The target is a rhodanese-like domain-containing protein from a Gammaproteobacteria bacterium.

Target sequence: MTSRLNAYWPRLAGLFLLGVIGFAAHAGEEGESPPSVEGATTIDIPEAQRLHAAGVKFIDVRNPRLFARRHVPGAIHLNLTDDFNLANLSATVGKDEPFVIYCSGITCSRSSDAAAWAVEWGFSQVKYFREGMAGWRDAGLPMVTSDD

Starting antibody Fv, with heavy (HC) and light (LC) chains each numbered sequentially: VH: QVQLVQSGAEVKKPGSSVKVSCKASGGTFSNYVVGWVRQAPGQGLEWVGSVTTIISLANYARKFQGRVTITADKSSNIAYMELTSLRFEDTAVYYCARSGDEISLYNPSNYRRELDVWGQGTTVTVSS VL: QSALTQPPSASGSPGQSVTISCTGTYNDDDDDNYVSWYQQHAGKVPKLMIFEVSKRPSGVPDRFSGSKSGNTASLTVSGLQAEDEADYYCSSSRGISMRPVFGGGTKLTVL

All structures and effects on binding here are computed predictions, plausible but not measured.

The first design puts valine in place of HC Leu57, which rests against target Ser112 and Asp113, and isoleucine in place of LC Val101, which grazes target Glu30. Keep or toss, as far as binding goes?

Either: predicted binding is about the same, so the starting design remains the parent, the best so far. The pose shifts, with HC Val57 only brushing target Arg4 and Ala116 and LC Ile101 meeting target Glu29. Loss and gain may cancel, or neither may matter much.

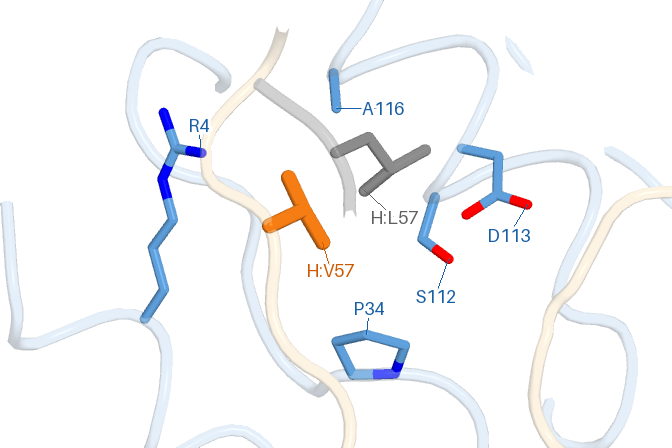
Valine (orange) in place of HC Leu57 (gray), with target Arg4, Ser112, Asp113 and Ala116 in blue. The close-ups each come from a single predicted structure, whose polar contacts are dashed; the text goes by what most predictions agree on, which may be fewer bonds.

LC Asp31 forms a salt bridge with target Arg110. Where does a design with alanine in its place stand relative to the parent?

Level in predicted binding, and the aspartate stays. Alanine makes no lasting contact. The bridge may be worth little because pairing exposed charges costs them favorable interactions with water.

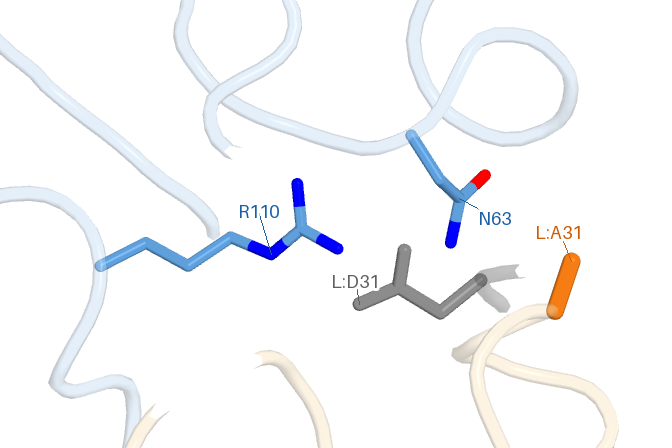
Alanine in place of LC Asp31, with target Asn63 and Arg110.

HC Leu105 hydrogen-bonds through its backbone to target Trp121. Is binding weaker or stronger with tyrosine in its place?

Stronger, by prediction, and this design becomes the parent. Tyrosine keeps the backbone bond and also lies against target Trp121, so contact between aromatic rings is a likely reason. The accompanying shift in pose may contribute too: HC Thr52 takes over from HC Ile54 at target Trp117, and LC Asp30 reaches target Ser104 and Cys108.

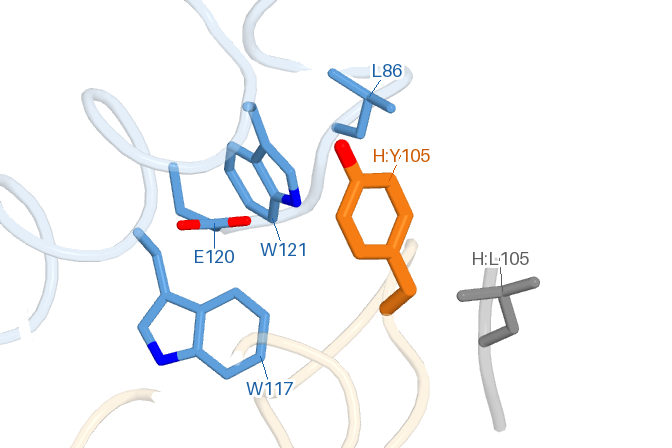
Tyrosine in place of HC Leu105, with the old binder overlaid on the new pose beside target Trp117, Glu120 and Trp121.

Suppose histidine goes in place of HC Tyr105, which lies against target Trp121, and asparagine in place of LC Ser97, which hydrogen-bonds to target Asp113 through backbone and side chain. Is binding predicted to drop?

No, it is predicted to stay level, and neither replacement is kept. Histidine retains the backbone bond to target Trp121, but its side chain now touches and hydrogen-bonds to target Glu120. Asparagine keeps the bonds to target Asp113 and adds one to target Trp117. These gains may offset the lost ring contact and the contacts that LC Asp30 gives up.

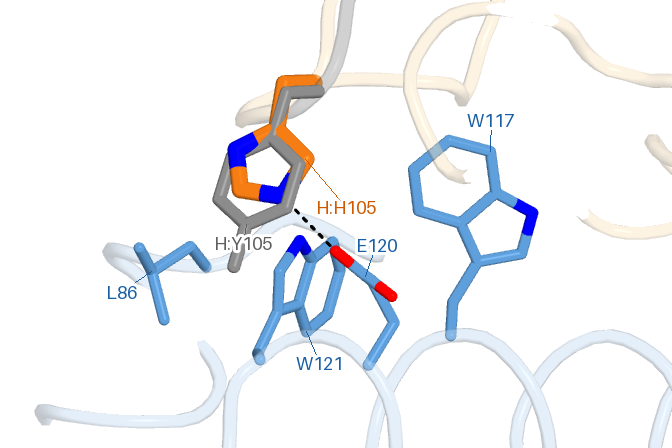
Histidine in place of HC Tyr105, with target Trp117, Glu120 and Trp121.

How would binding shift with alanine in place of HC Tyr105, the ring beside target Trp121?

It is predicted to weaken, so tyrosine stays. The backbone bond survives, but a methyl group no longer covers target Trp121, and HC Thr52 leaves target Trp117. This suggests that the side chain contributes something the backbone bond cannot supply.

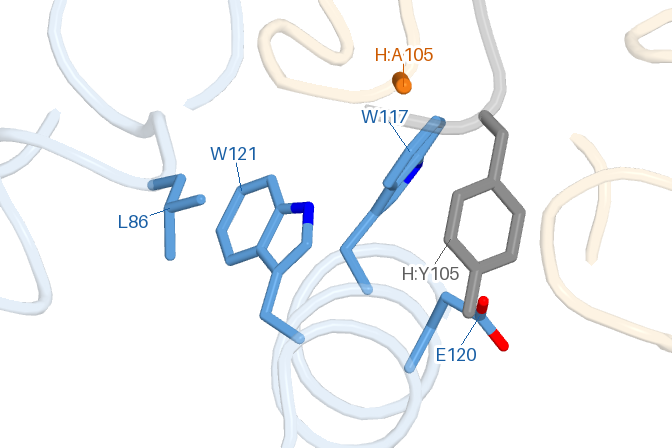
Alanine in place of HC Tyr105, with target Trp117, Glu120 and Trp121.

HC Tyr106 leans on target Leu86, and their backbones share a hydrogen bond. Aspartate in its place: keep or toss?

Either, since computed binding holds steady; the parent is unchanged. Aspartate preserves both interactions with target Leu86. That so different a residue serves about equally well suggests this position works mainly through its backbone.

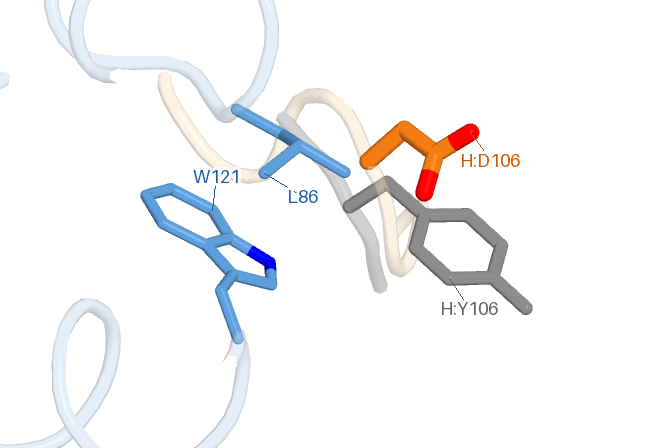
Aspartate in place of HC Tyr106, with target Leu86 and Trp121.

HC Pro108 nestles against target Trp117 and Trp121. Where does a design with aspartate in its place stand against the parent?

The two are level in modelled binding, and proline is retained. Aspartate leaves both tryptophans and only skims target Asn85. As the pose shifts, HC Ile54, Ile55 and Leu57 regain contacts with target Trp117, Ala116 and Asp113, respectively, which may compensate.

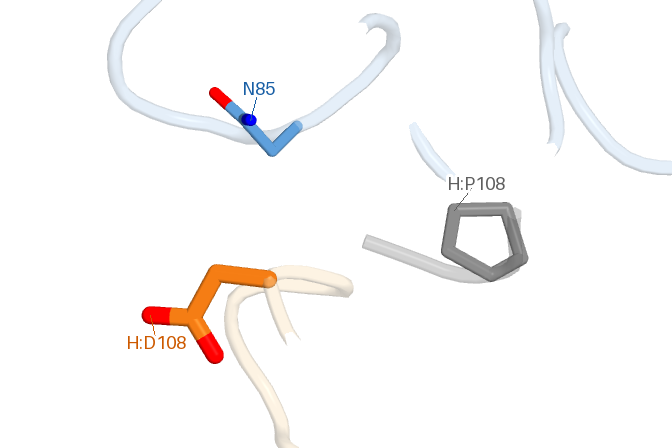
Aspartate in place of HC Pro108, with the old binder overlaid on the new pose beside target Asn85.

HC Asn110 makes only glancing contact with target Thr81. Weaker or stronger with serine in its place?

Neither, by prediction, so the parent stands. Serine has no persistent contact with the target, and there was probably little to lose.

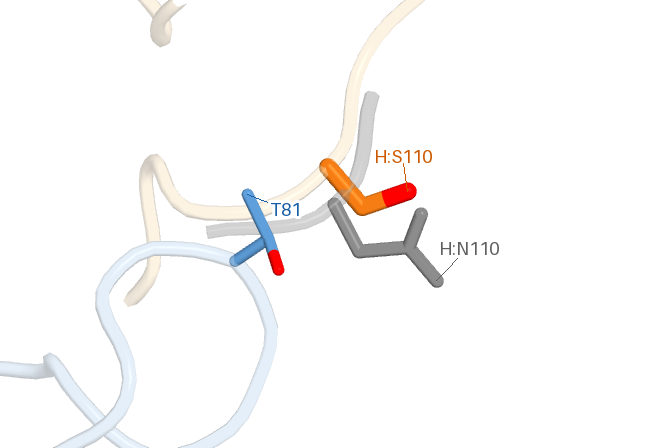
Serine in place of HC Asn110, with target Thr81.

Assume threonine goes in place of HC Ala58, which has no stable target contact, and leucine in place of HC Tyr105, which rests on target Trp121. Is binding predicted to drop?

Yes, a drop is predicted, and both replacements are discarded. HC Thr58 finds no partner, while HC Leu105 keeps only the backbone bond to target Trp121. The earlier direct comparison of leucine and tyrosine points to the missing ring, though an effect of threonine cannot be excluded.

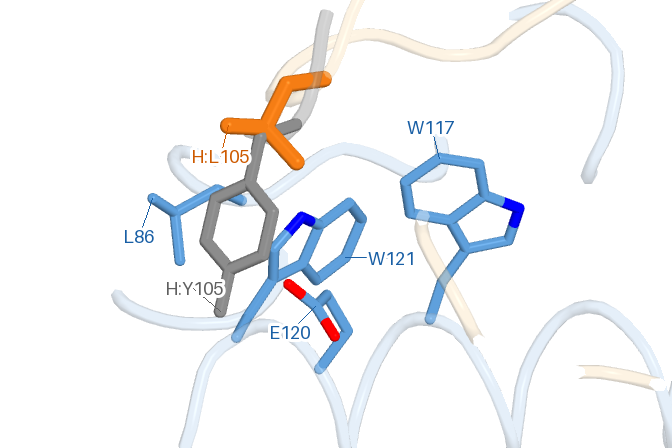
Leucine in place of HC Tyr105, with target Trp117, Glu120 and Trp121.

HC Ser56 does not consistently touch the target. How would binding shift with glutamine in its place?

It is expected to stay about the same, and serine remains. The longer side chain still finds no regular partner, and the contacts rearranged elsewhere seem to balance out.

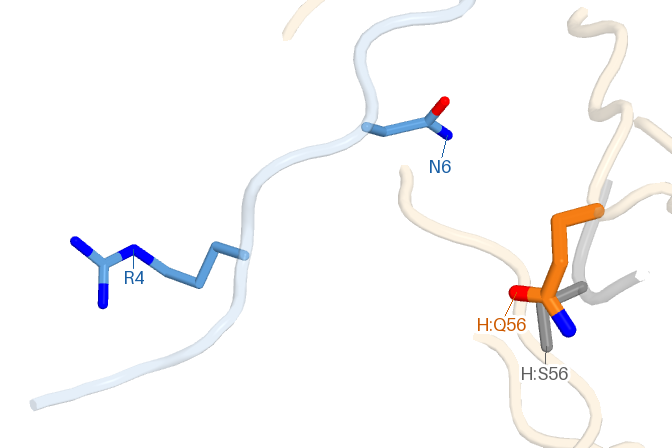
Glutamine in place of HC Ser56, with target Arg4 and Asn6.

LC Arg94 sits against target Gly31 and hydrogen-bonds to the backbones of that residue and target Thr107. Serine in its place: keep or toss?

Keep: predicted binding improves, making this the parent. Serine hydrogen-bonds to target Ser109 instead, while LC Asp29 and Asp30 lose contacts as the pose moves. The contacts alone do not explain the gain. Perhaps a short side chain lets the loop settle better, or avoids the cost of immobilizing a flexible arginine.

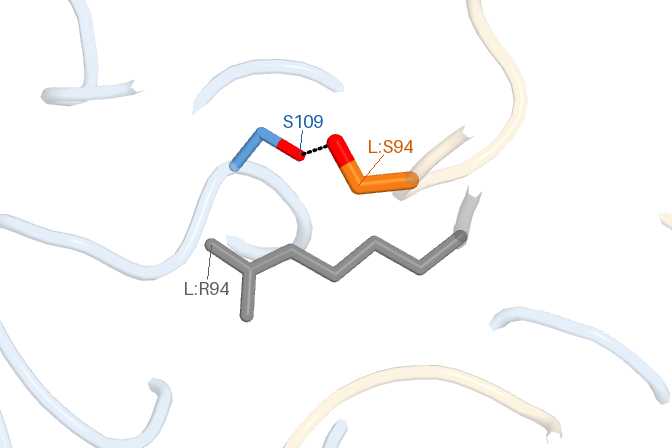
Serine in place of LC Arg94, with the old binder overlaid on the new pose beside target Ser109.

HC Ile55 touches target Trp117 and Glu120, and HC Ile103 touches the same tryptophan. Where does a design with phenylalanine in place of each stand relative to the parent?

Far behind in predicted binding, so both isoleucines stay. Both rings meet target Trp117, and HC Phe55 keeps target Glu120 and adds Ala116, so lost contacts are not an evident cause. Two bulky rings may crowd the tryptophan and force a poorer pose, but neither can be blamed individually.

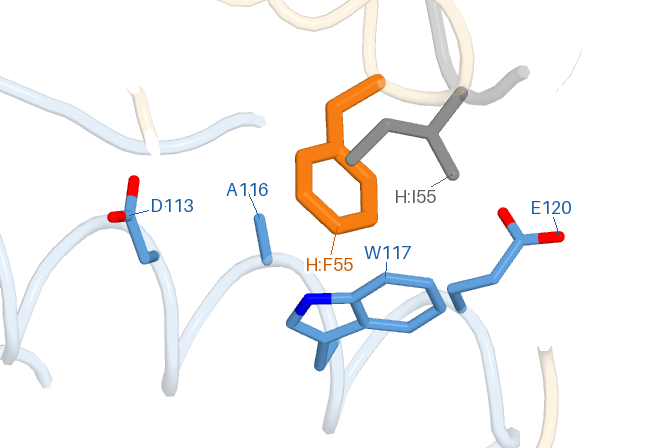
Phenylalanine in place of HC Ile55, with target Ala116, Trp117 and Glu120.

Weaker or stronger: a design with valine in place of HC Ile54, which touches target Trp117 in this parent, and leucine in place of LC Ser97, which hydrogen-bonds to target Asp113?

Stronger, as computed, and both replacements pass into the new parent. Valine still touches target Trp117. Leucine keeps the backbone bond to target Asp113 and trades the side-chain bond for close packing against it. Added buried surface or an easier fit beside the tryptophan could be responsible, but neither replacement is tested alone.

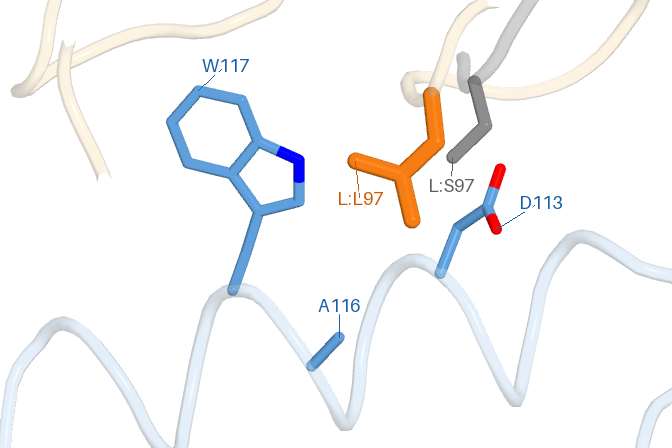
Leucine in place of LC Ser97, with target Asp113, Ala116 and Trp117.

Suppose tyrosine goes in place of LC Asp30, which now only brushes target Asn63. Is binding predicted to drop?

No, it is predicted to hold level, and aspartate stays. Tyrosine likewise just grazes target Asn63, so its ring apparently finds little to cover. LC Ile96 loses some contact with target Asp113 at no evident cost.

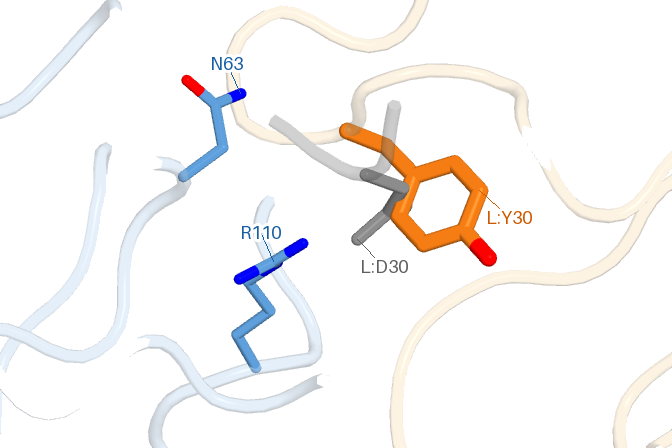
Tyrosine in place of LC Asp30, with target Asn63 and Arg110.

The best design overall carries HC Val54, HC Tyr105, LC Ser94 and LC Leu97, and is predicted to bind far better than the start, with a confidently modelled interface.

Its sequence: VH: QVQLVQSGAEVKKPGSSVKVSCKASGGTFSNYVVGWVRQAPGQGLEWVGSVTTVISLANYARKFQGRVTITADKSSNIAYMELTSLRFEDTAVYYCARSGDEISYYNPSNYRRELDVWGQGTTVTVSS VL: QSALTQPPSASGSPGQSVTISCTGTYNDDDDDNYVSWYQQHAGKVPKLMIFEVSKRPSGVPDRFSGSKSGNTASLTVSGLQAEDEADYYCSSSSGILMRPVFGGGTKLTVL

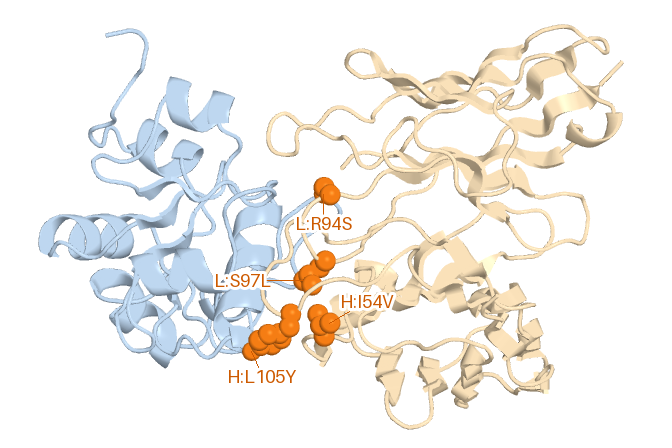
The final complex, with the target pale blue, the binder pale orange and side chains that differ from the start as orange spheres.

The predictions favor a binder that covers the target helix bearing Asp113, Trp117, Glu120 and Trp121. The clearest preference is for an aromatic side chain at HC 105, where tyrosine meets target Trp121. Target Trp117 is surrounded mostly by modest, largely nonpolar side chains, including HC Thr52, Val54 and Ile55 and LC Ile96. Target Asp113 takes backbone hydrogen bonds from LC Ile96 and Leu97 and a salt bridge from LC Arg99, with that leucine favored in combination with HC Val54. At LC 94, small, polar serine is preferred to arginine.

Beyond this helix, the backbone of HC 106 pairs with target Leu86, and LC Asp28, Asp29 and Asp31 face the patch around target Arg65 and Arg110. HC 56, 106, 108 and 110 and LC 30 and 31 each tolerate the replacement tried. The predictions argue against alanine or leucine at HC 105, and especially against phenylalanine at HC 55 and 103 together.